# Shaping a nanobody against a SnoaL-like protein

A glycine near the end of a helix marks this site on the target, a SnoaL-like domain-containing protein. With no side chain, it leaves its backbone open to an approaching nanobody. All structures and binding outcomes described here are predicted by a model, and none is measured.

Target sequence: MDPTRAAVEAHWRTSESGDSEAEHAIYSDDAILDYPQSGERFRGRTTIAAQRGGHPAERDFTVLRIVGSGNLWVSECIITYDGVPTYSVSVMEFAQEKVVHETQYFATTFGAPAWRIAIAEPMPGRRIEKA

Starting nanobody: EVQLVESGGGVVQPGGSLRLSCAASGFTSSIDEMYWYRQAAGIERELIATIFSSGTTFYVDSVKGRFTISRDNSENTMYLQMNSLRAEDTGLYYCARKESRRNGPLYWGQGTLVTVSS

Predicted starting complex, target first:
Amino acid sequence: MDPTRAAVEAHWRTSESGDSEAEHAIYSDDAILDYPQSGERFRGRTTIAAQRGGHPAERDFTVLRIVGSGNLWVSECIITYDGVPTYSVSVMEFAQEKVVHETQYFATTFGAPAWRIAIAEPMPGRRIEKA
Amino acid sequence: EVQLVESGGGVVQPGGSLRLSCAASGFTSSIDEMYWYRQAAGIERELIATIFSSGTTFYVDSVKGRFTISRDNSENTMYLQMNSLRAEDTGLYYCARKESRRNGPLYWGQGTLVTVSS
Repeated sequence: MDPTRAAVEAHWRTSESGDSEAEHAIYSDDAILDYPQSGERFRGRTTIAAQRGGHPAERDFTVLRIVGSGNLWVSECIITYDGVPTYSVSVMEFAQEKVVHETQYFATTFGAPAWRIAIAEPMPGRRIEKA
Repeated sequence: EVQLVESGGGVVQPGGSLRLSCAASGFTSSIDEMYWYRQAAGIERELIATIFSSGTTFYVDSVKGRFTISRDNSENTMYLQMNSLRAEDTGLYYCARKESRRNGPLYWGQGTLVTVSS
């Protein structure tokens, strides 16, 4: 297994177990985490760990897919916040075997709009949720 | 049942010092990462300091160098030493901790009021 992939898998495993220091070991000291949807930037591993650890909600993590090579890796997850599902995408950029920049997107679920329902088919094992 | 009780708040002049305490009881998990938050009138609570399991600490810029978070595991108590207090530090101070898992919900104390007189 690619050692970078193993590091990304360990990050998500330790996020789910709640081991904050192991979860954040993937980051360089000066790593940057961006949340483009809010415009927030968190600079430094300690700041990233603090804002995640201080989150008031109960969280659970389900990894859907990890893809990447070299220094660019993307993880797709479902993160629940107090049981409410959110889809997230984490884009991790590596240097010297550590994440130096992560960009993370969070998307709430939405219903399928009526104007296109007739041309959609359900994803495998899924049911289309109408708006 | 888990409980967090803050104490040590009071009225102090600018430049003064206060030491806040947070006594924890009833927690069964080994998670001991703990947090201080503060809430000024009309504003949502804000995280100001963290002490991680390792003893590593985090502070927001507005308190860095003035506040020190510490923990006494033998007494199950966390502290916040606040020096060089400013009027903007006035607010209700809460300690917080998780019970079942680090990514579980935060439990809160009732808060202790700090007033820095003008």

Residues are numbered sequentially along each chain, without an antibody numbering scheme. Each candidate is made from the best design so far, called the template, and compared with it.

At the start, binder Y35 and Y37 hydrogen-bond to the backbone of that glycine, target G53, and its neighbour G54, respectively. In CDR2, F52 and F58 rest on the same helix, between target T46 and A50. CDR3 follows the target from H55 to D60 and reaches across to S15 and E16.

## CDR3 beside target R59

The first candidate carries N103Q and G104S. Binder N103 hydrogen-bonds to the backbone of target S15 and E16, lies against R59 and pairs with its backbone. Binder G104 only grazes target P56, A57 and E58.

Predicted affinity increases, and this becomes the template. Q103 loses the bond to target E16 but adds a hydrogen bond to R59 and reaches G18 and F61, while S104 makes little contact. Elsewhere, binder E33 and F52 gain contacts with target S20 and T46, respectively. Glutamine's reach or serine's restraint on the loop may help, but their effects cannot be separated.

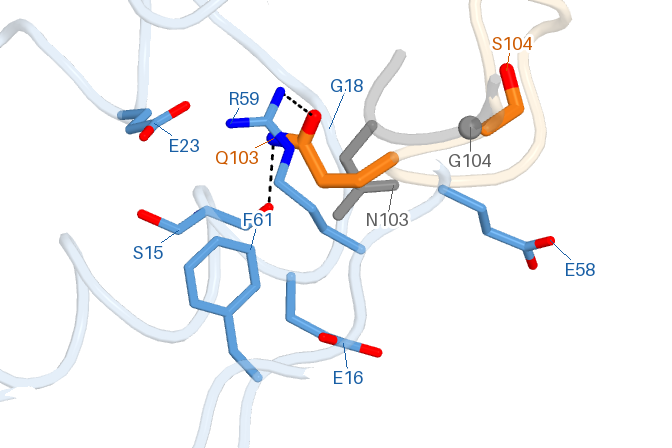
N103Q and G104S near target S15, G18, R59 and F61, with old side chains gray, new ones orange and target residues blue. These views use one predicted model apiece and draw its polar contacts as dashes; the description keeps to bonds found in a majority of the models.

## Around target G53 and the adjoining loop

Next come Y35H, K98R and P105G. Binder Y35 covers target G53 and G54 and bonds to the G53 backbone. K98 sits near the like charge of target R59, and P105 leans on target E58.

The candidate scores above the template and replaces it. H35 keeps the bond to target G53, G105 makes little contact, and R98 hydrogen-bonds to the backbone of target G53, H55 and A57. Arginine's broad guanidinium group suits a cluster of carbonyl oxygens, which may outweigh the nearby positive charge, although any of these mutations could contribute.

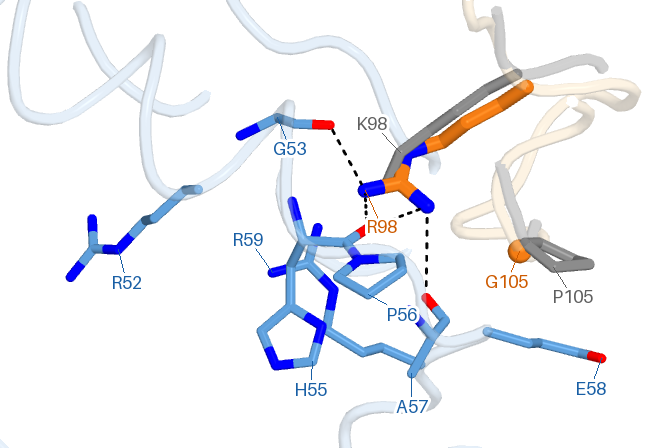
K98R and P105G beside target G53, H55, A57 and E58.

H35S and R98K alter both the binder histidine on target G53 and the arginine bonded to the backbone of target G53, H55 and A57. The predicted effect is strongly negative, so the template stays. The model cannot place this candidate reliably. Serine may be too short to reach the helix, and lysine cannot spread its hydrogen bonds as arginine does.

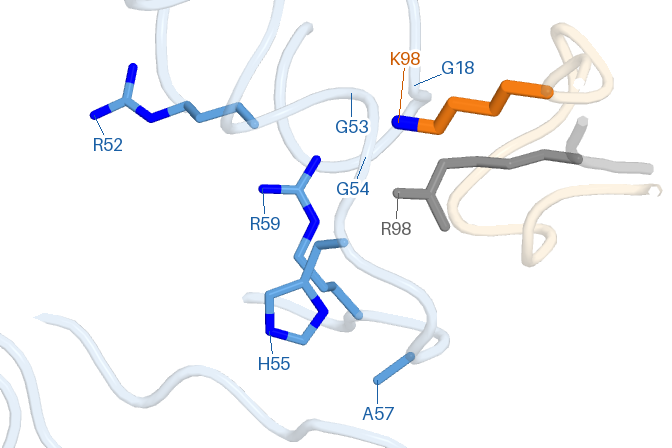
R98K among target G53, H55, A57 and R59.

Another candidate pairs R98Y with Q103M, replacing the backbone-binding arginine and the glutamine bonded to target S15 and R59. By the model, it is far less likely to bind, and it is dropped. No dependable pose emerges. A loss of polar contacts is plausible, since tyrosine offers only a hydroxyl and methionine's side chain donates no hydrogen bonds.

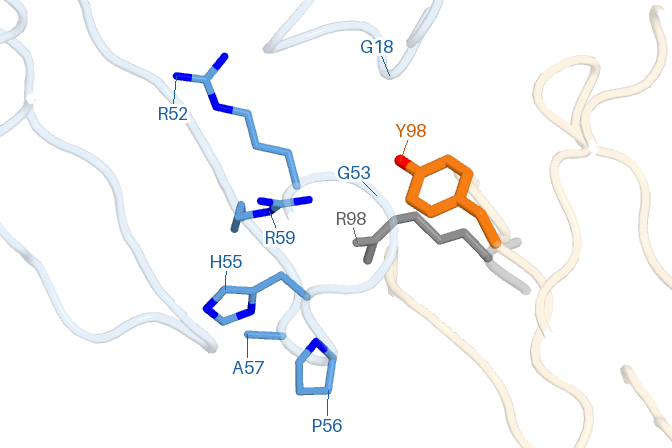
R98Y overlaid on the template's pose, near target G53, H55 and A57.

R98F and R102L exchange arginines for hydrophobic residues. In the template, R98 holds the target backbone and R102 forms salt bridges with target E16 and D60. Predicted affinity decreases sharply, and neither mutation is kept. The pose is too uncertain to read, but neither new side chain could supply those polar interactions.

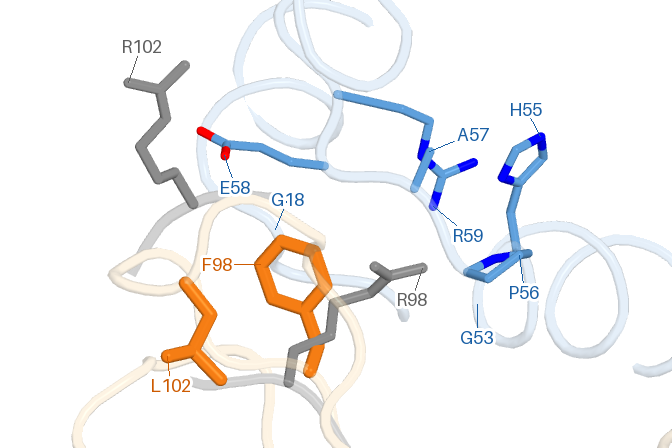
R98F and R102L overlaid on the template's pose, with target G18, G53, H55 and R59.

## The CDR3 tip at target S15 to G18

R101G and Q103N shorten side chains at the tip of the loop. Binder R101, initially paired with target E58 and D60, by now only brushes S17 and G18. Q103 bonds to target S15 and R59 and lies against G18 and F61.

This candidate is predicted to bind better and becomes the template. N103 regains the backbone of target E16 while holding S15 and R59, and G101 hardly meets the target. Glycine may let the loop settle around the shorter amide. Because both directions of the asparagine–glutamine swap accompany gains, each alongside another mutation, neither amide is shown to be superior on its own.

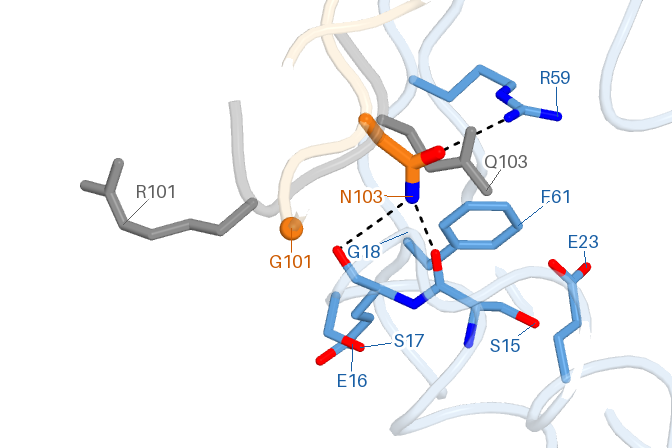
Q103N and R101G near target S15, E16, S17 and R59.

S53G and N103D follow. Binder S53 has only a glancing contact with target E21, whereas N103 bonds to target S15, E16 and R59. The pair scores below the template and is set aside. D103 forms a salt bridge with target R59 and keeps the backbone pairing, but loses the bonds to S15 and E16. Aspartate lacks the amide's hydrogen-bond donor, and the new charge pair may not repay that loss. S53G could also contribute.

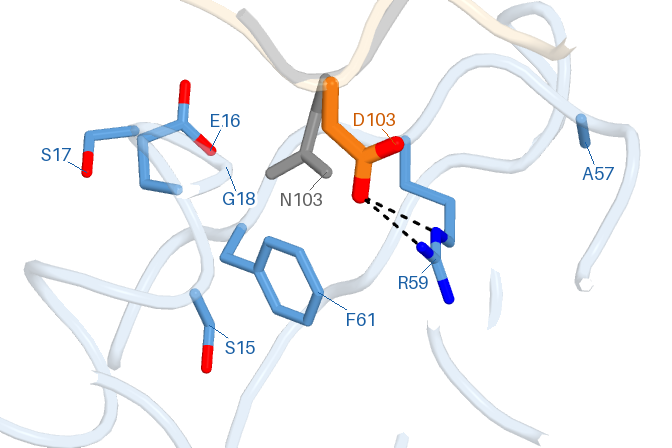
N103D beside target S15, E16 and R59.

## CDR1 and the flanks of CDR3

H35Y restores the original tyrosine where histidine bonds to target G53, and S104A trims a serine that skims target A57 and E58. The candidate is predicted to bind much worse and is not adopted. Y35 still bonds to target G53 and also covers G54, while A104 remains peripheral. However, binder L47 loses target A50, and binder L106 loses target G54. The larger ring may hold its neighbours away from the helix, though these modest changes do not fully explain so large a drop.

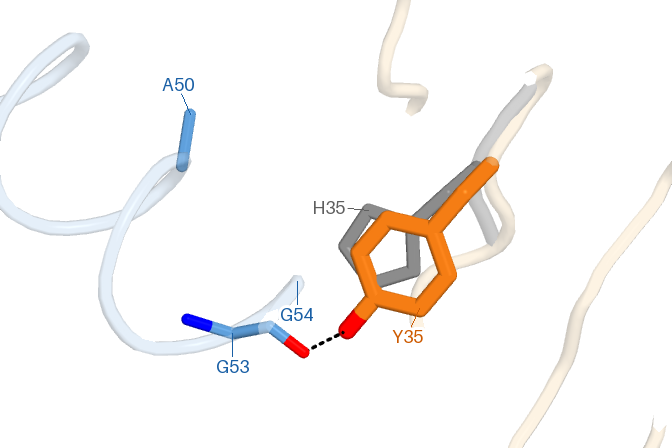
H35Y against target A50, G53 and G54.

In R98Q with S104H, the mutations fall on the arginine bonded to the target backbone and the serine at the edge of target A57 and E58. The result scores far below the template, which is retained. Q98 makes only faint contact. H104 bonds to target S15 and lies against G18, R59 and F61, while binder N103 loses its bonds to S15 and R59. Histidine seems to displace the asparagine, and new bonds elsewhere to target E21 and S17 do not compensate.

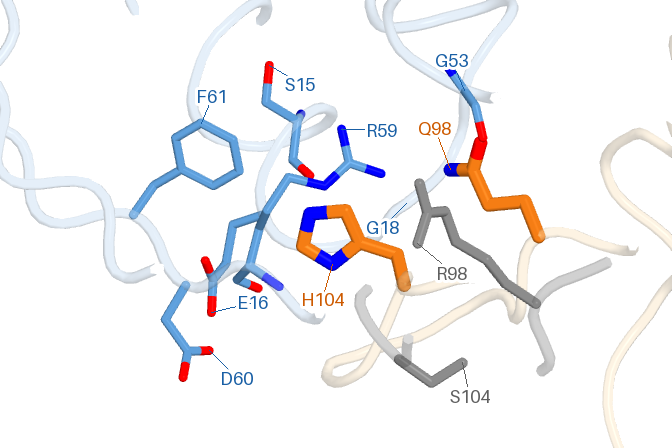
R98Q and S104H with target S15, G53, R59 and F61.

R98N and N103D change the binder's links to target G53, H55 and A57 on one side and S15, E16 and R59 on the other. The predicted effect is large and negative, and both are discarded. The model finds no convincing arrangement. Asparagine probably falls short of arginine's reach, while aspartate again removes a donor.

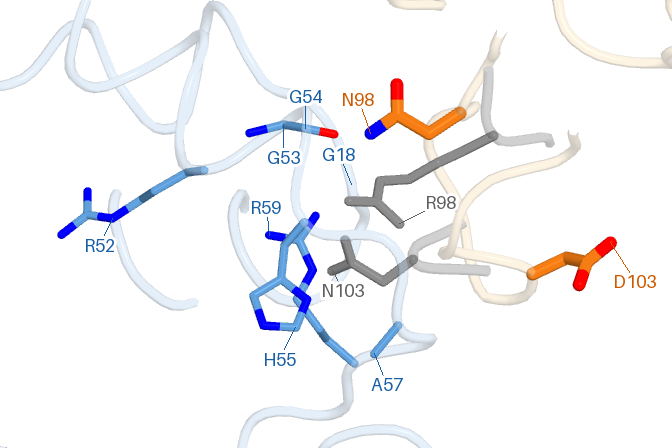
N103D and R98N overlaid on the template's pose, near target G53, H55, A57 and R59.

H35T and S53V put branched side chains where binder H35 bonds to target G53 and binder S53 grazes target E21. Binding becomes much less likely by the model, so the template stands. There is no trustworthy pose to inspect, but threonine, like serine, may be too short to do histidine's job.

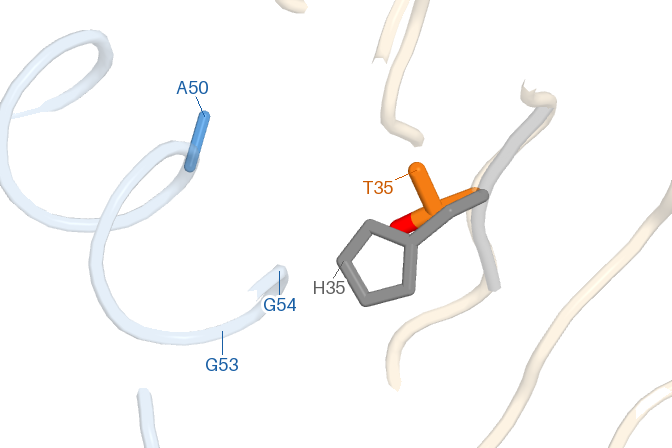
H35T beside target A50, G53 and G54.

N103Q, S104Y and G105V rewrite a continuous stretch of CDR3. N103 bonds to target S15, E16 and R59, while its small neighbours lightly touch target P56 to E58. Predicted affinity decreases greatly, and the stretch stays as it was.

Y104 now lies against target S15, R59 and F61 and bonds to E23. Q103 shifts to target E16 and S17, and V105 meets target E58. Binder W108 gains target P56, but R98 loses its bond to target A57, and L106 loses its backbone pairing with P56. As with histidine, a ring at position 104 appears to push the loop out of register.

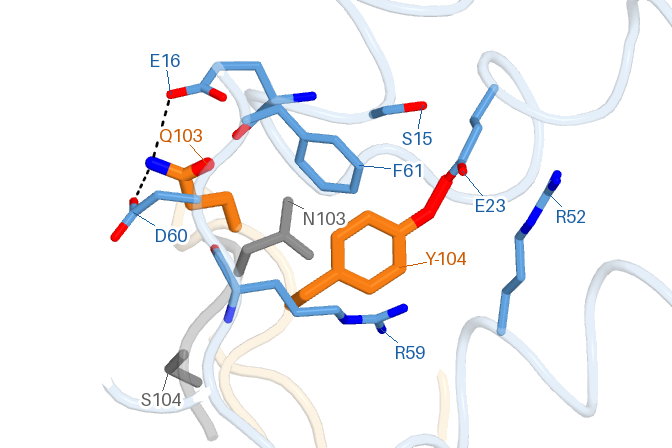
N103Q and S104Y among target S15, E16, E23, R59 and F61.

## CDR2 and its neighbours along the target helices

F52Y adds a hydroxyl to the binder ring resting on target E21, T46, A49 and A50. It comes with G105R, at a glycine that scarcely meets target P56 to E58. This candidate scores far below the template and goes no further. Y52 moves to target S20 and E21, and R105 lies against target E58. Binder E33, H35 and S54 lose hydrogen bonds to target S20, G53 and E21, respectively. The hydroxyl may fit poorly on the alanine patch, though losing the flexible glycine could also matter.

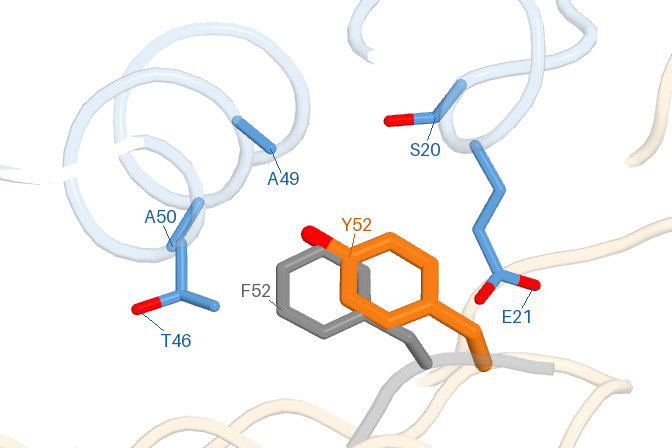
F52Y near target S20, E21, T46, A49 and A50.

F52L and R98I replace that same ring on the helix and the arginine bonded to target G53, H55 and A57. The model predicts much worse binding, and neither is carried forward. The complex is left uncertain. Leucine probably covers less of the helix, and isoleucine's side chain cannot form hydrogen bonds.

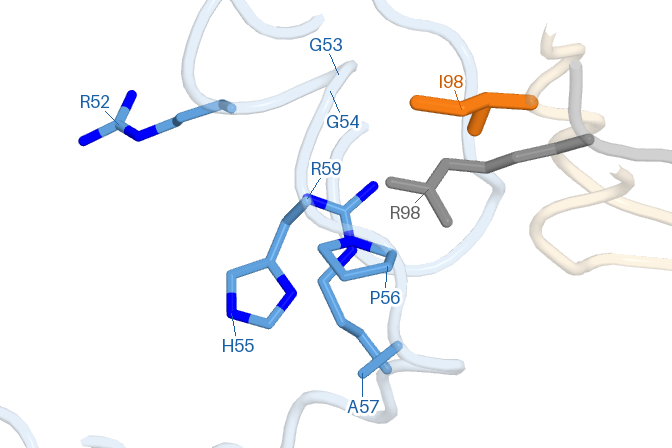
R98I overlaid on the template's pose, beside target G53, H55 and A57.

H35Q, S53N and T56I alter the histidine on target G53 and the CDR2 residues that brush target E21 and T46. A steep decrease in predicted affinity leaves the template in place. Without a reliable pose, contacts cannot explain the result. Glutamine can donate a hydrogen bond, so histidine's compact ring may matter too, or the CDR2 mutations may be responsible.

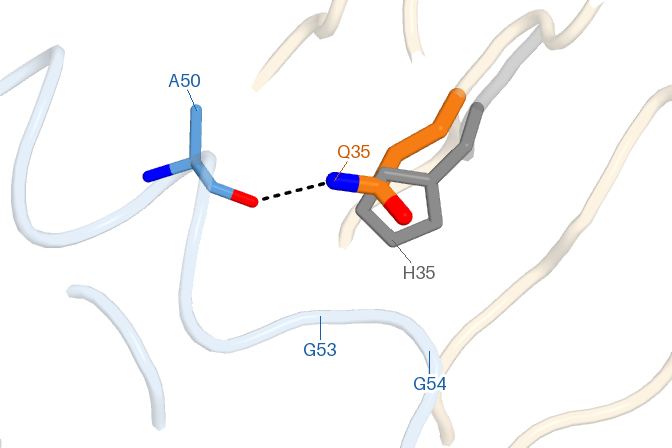
H35Q near target A50, G53 and G54.

S53T, R98K and N103Q are all conservative mutations. Binder S53 skims target E21, R98 holds the backbone of target G53, H55 and A57, and N103 bonds to target S15, E16 and R59. Together they score far below the template and are not kept. T53 remains marginal, and Q103 makes the same contacts as in earlier templates. K98, however, loses the backbone bonds while staying near the positive charge of target R59, which makes it the likeliest cause.

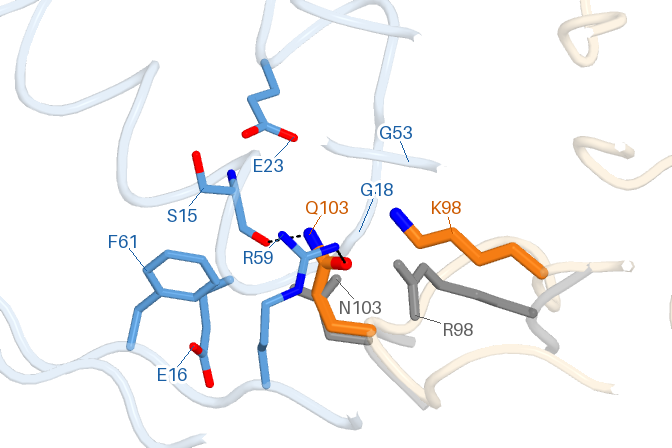
N103Q and R98K with target S15, G53, R59 and F61.

## The whole interface

The best design is the template established by R101G and Q103N. It differs from the start by Y35H, K98R, R101G, G104S and P105G, with asparagine back at position 103, and is predicted to bind far better than the starting nanobody.

Final sequence: EVQLVESGGGVVQPGGSLRLSCAASGFTSSIDEMHWYRQAAGIERELIATIFSSGTTFYVDSVKGRFTISRDNSENTMYLQMNSLRAEDTGLYYCARRESGRNSGLYWGQGTLVTVSS

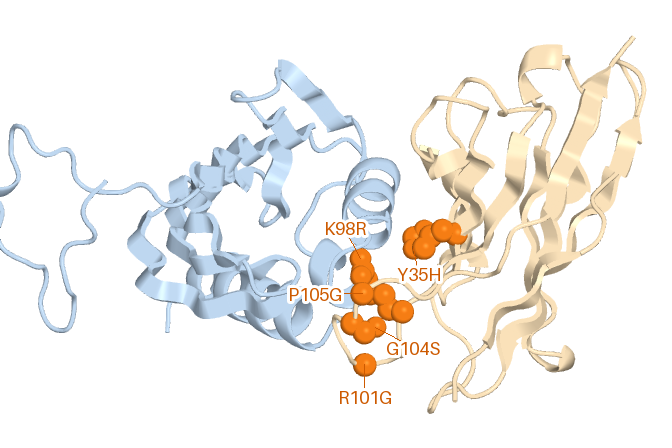
The final complex, with the target pale blue, the binder pale orange and side chains that differ from the start as orange spheres.

The predictions favor a binder that hydrogen-bonds to this target's exposed backbone. Since mutations always come in groups, each positional preference is an inference. The most consistent is arginine at binder position 98, facing target G53, H55 and A57: every candidate that replaces it scores far lower. The model also favors histidine at 35 against target G53, and a neutral amide at 103 between target S15 and R59.

Around these, the favored design lays binder L47, F52 and F58 on the helix near target A50, and L106 along target G54 to P56. Binder E33, Y37 and S54 add hydrogen bonds. Of these supporting positions, only 52 is varied, and phenylalanine remains preferred.

The predictions also favor small residues at binder positions 101, 104 and 105. They argue against bulk at 104 or 105, aspartate at 103, and new side-chain contacts that come at the cost of bonds to the target's backbone.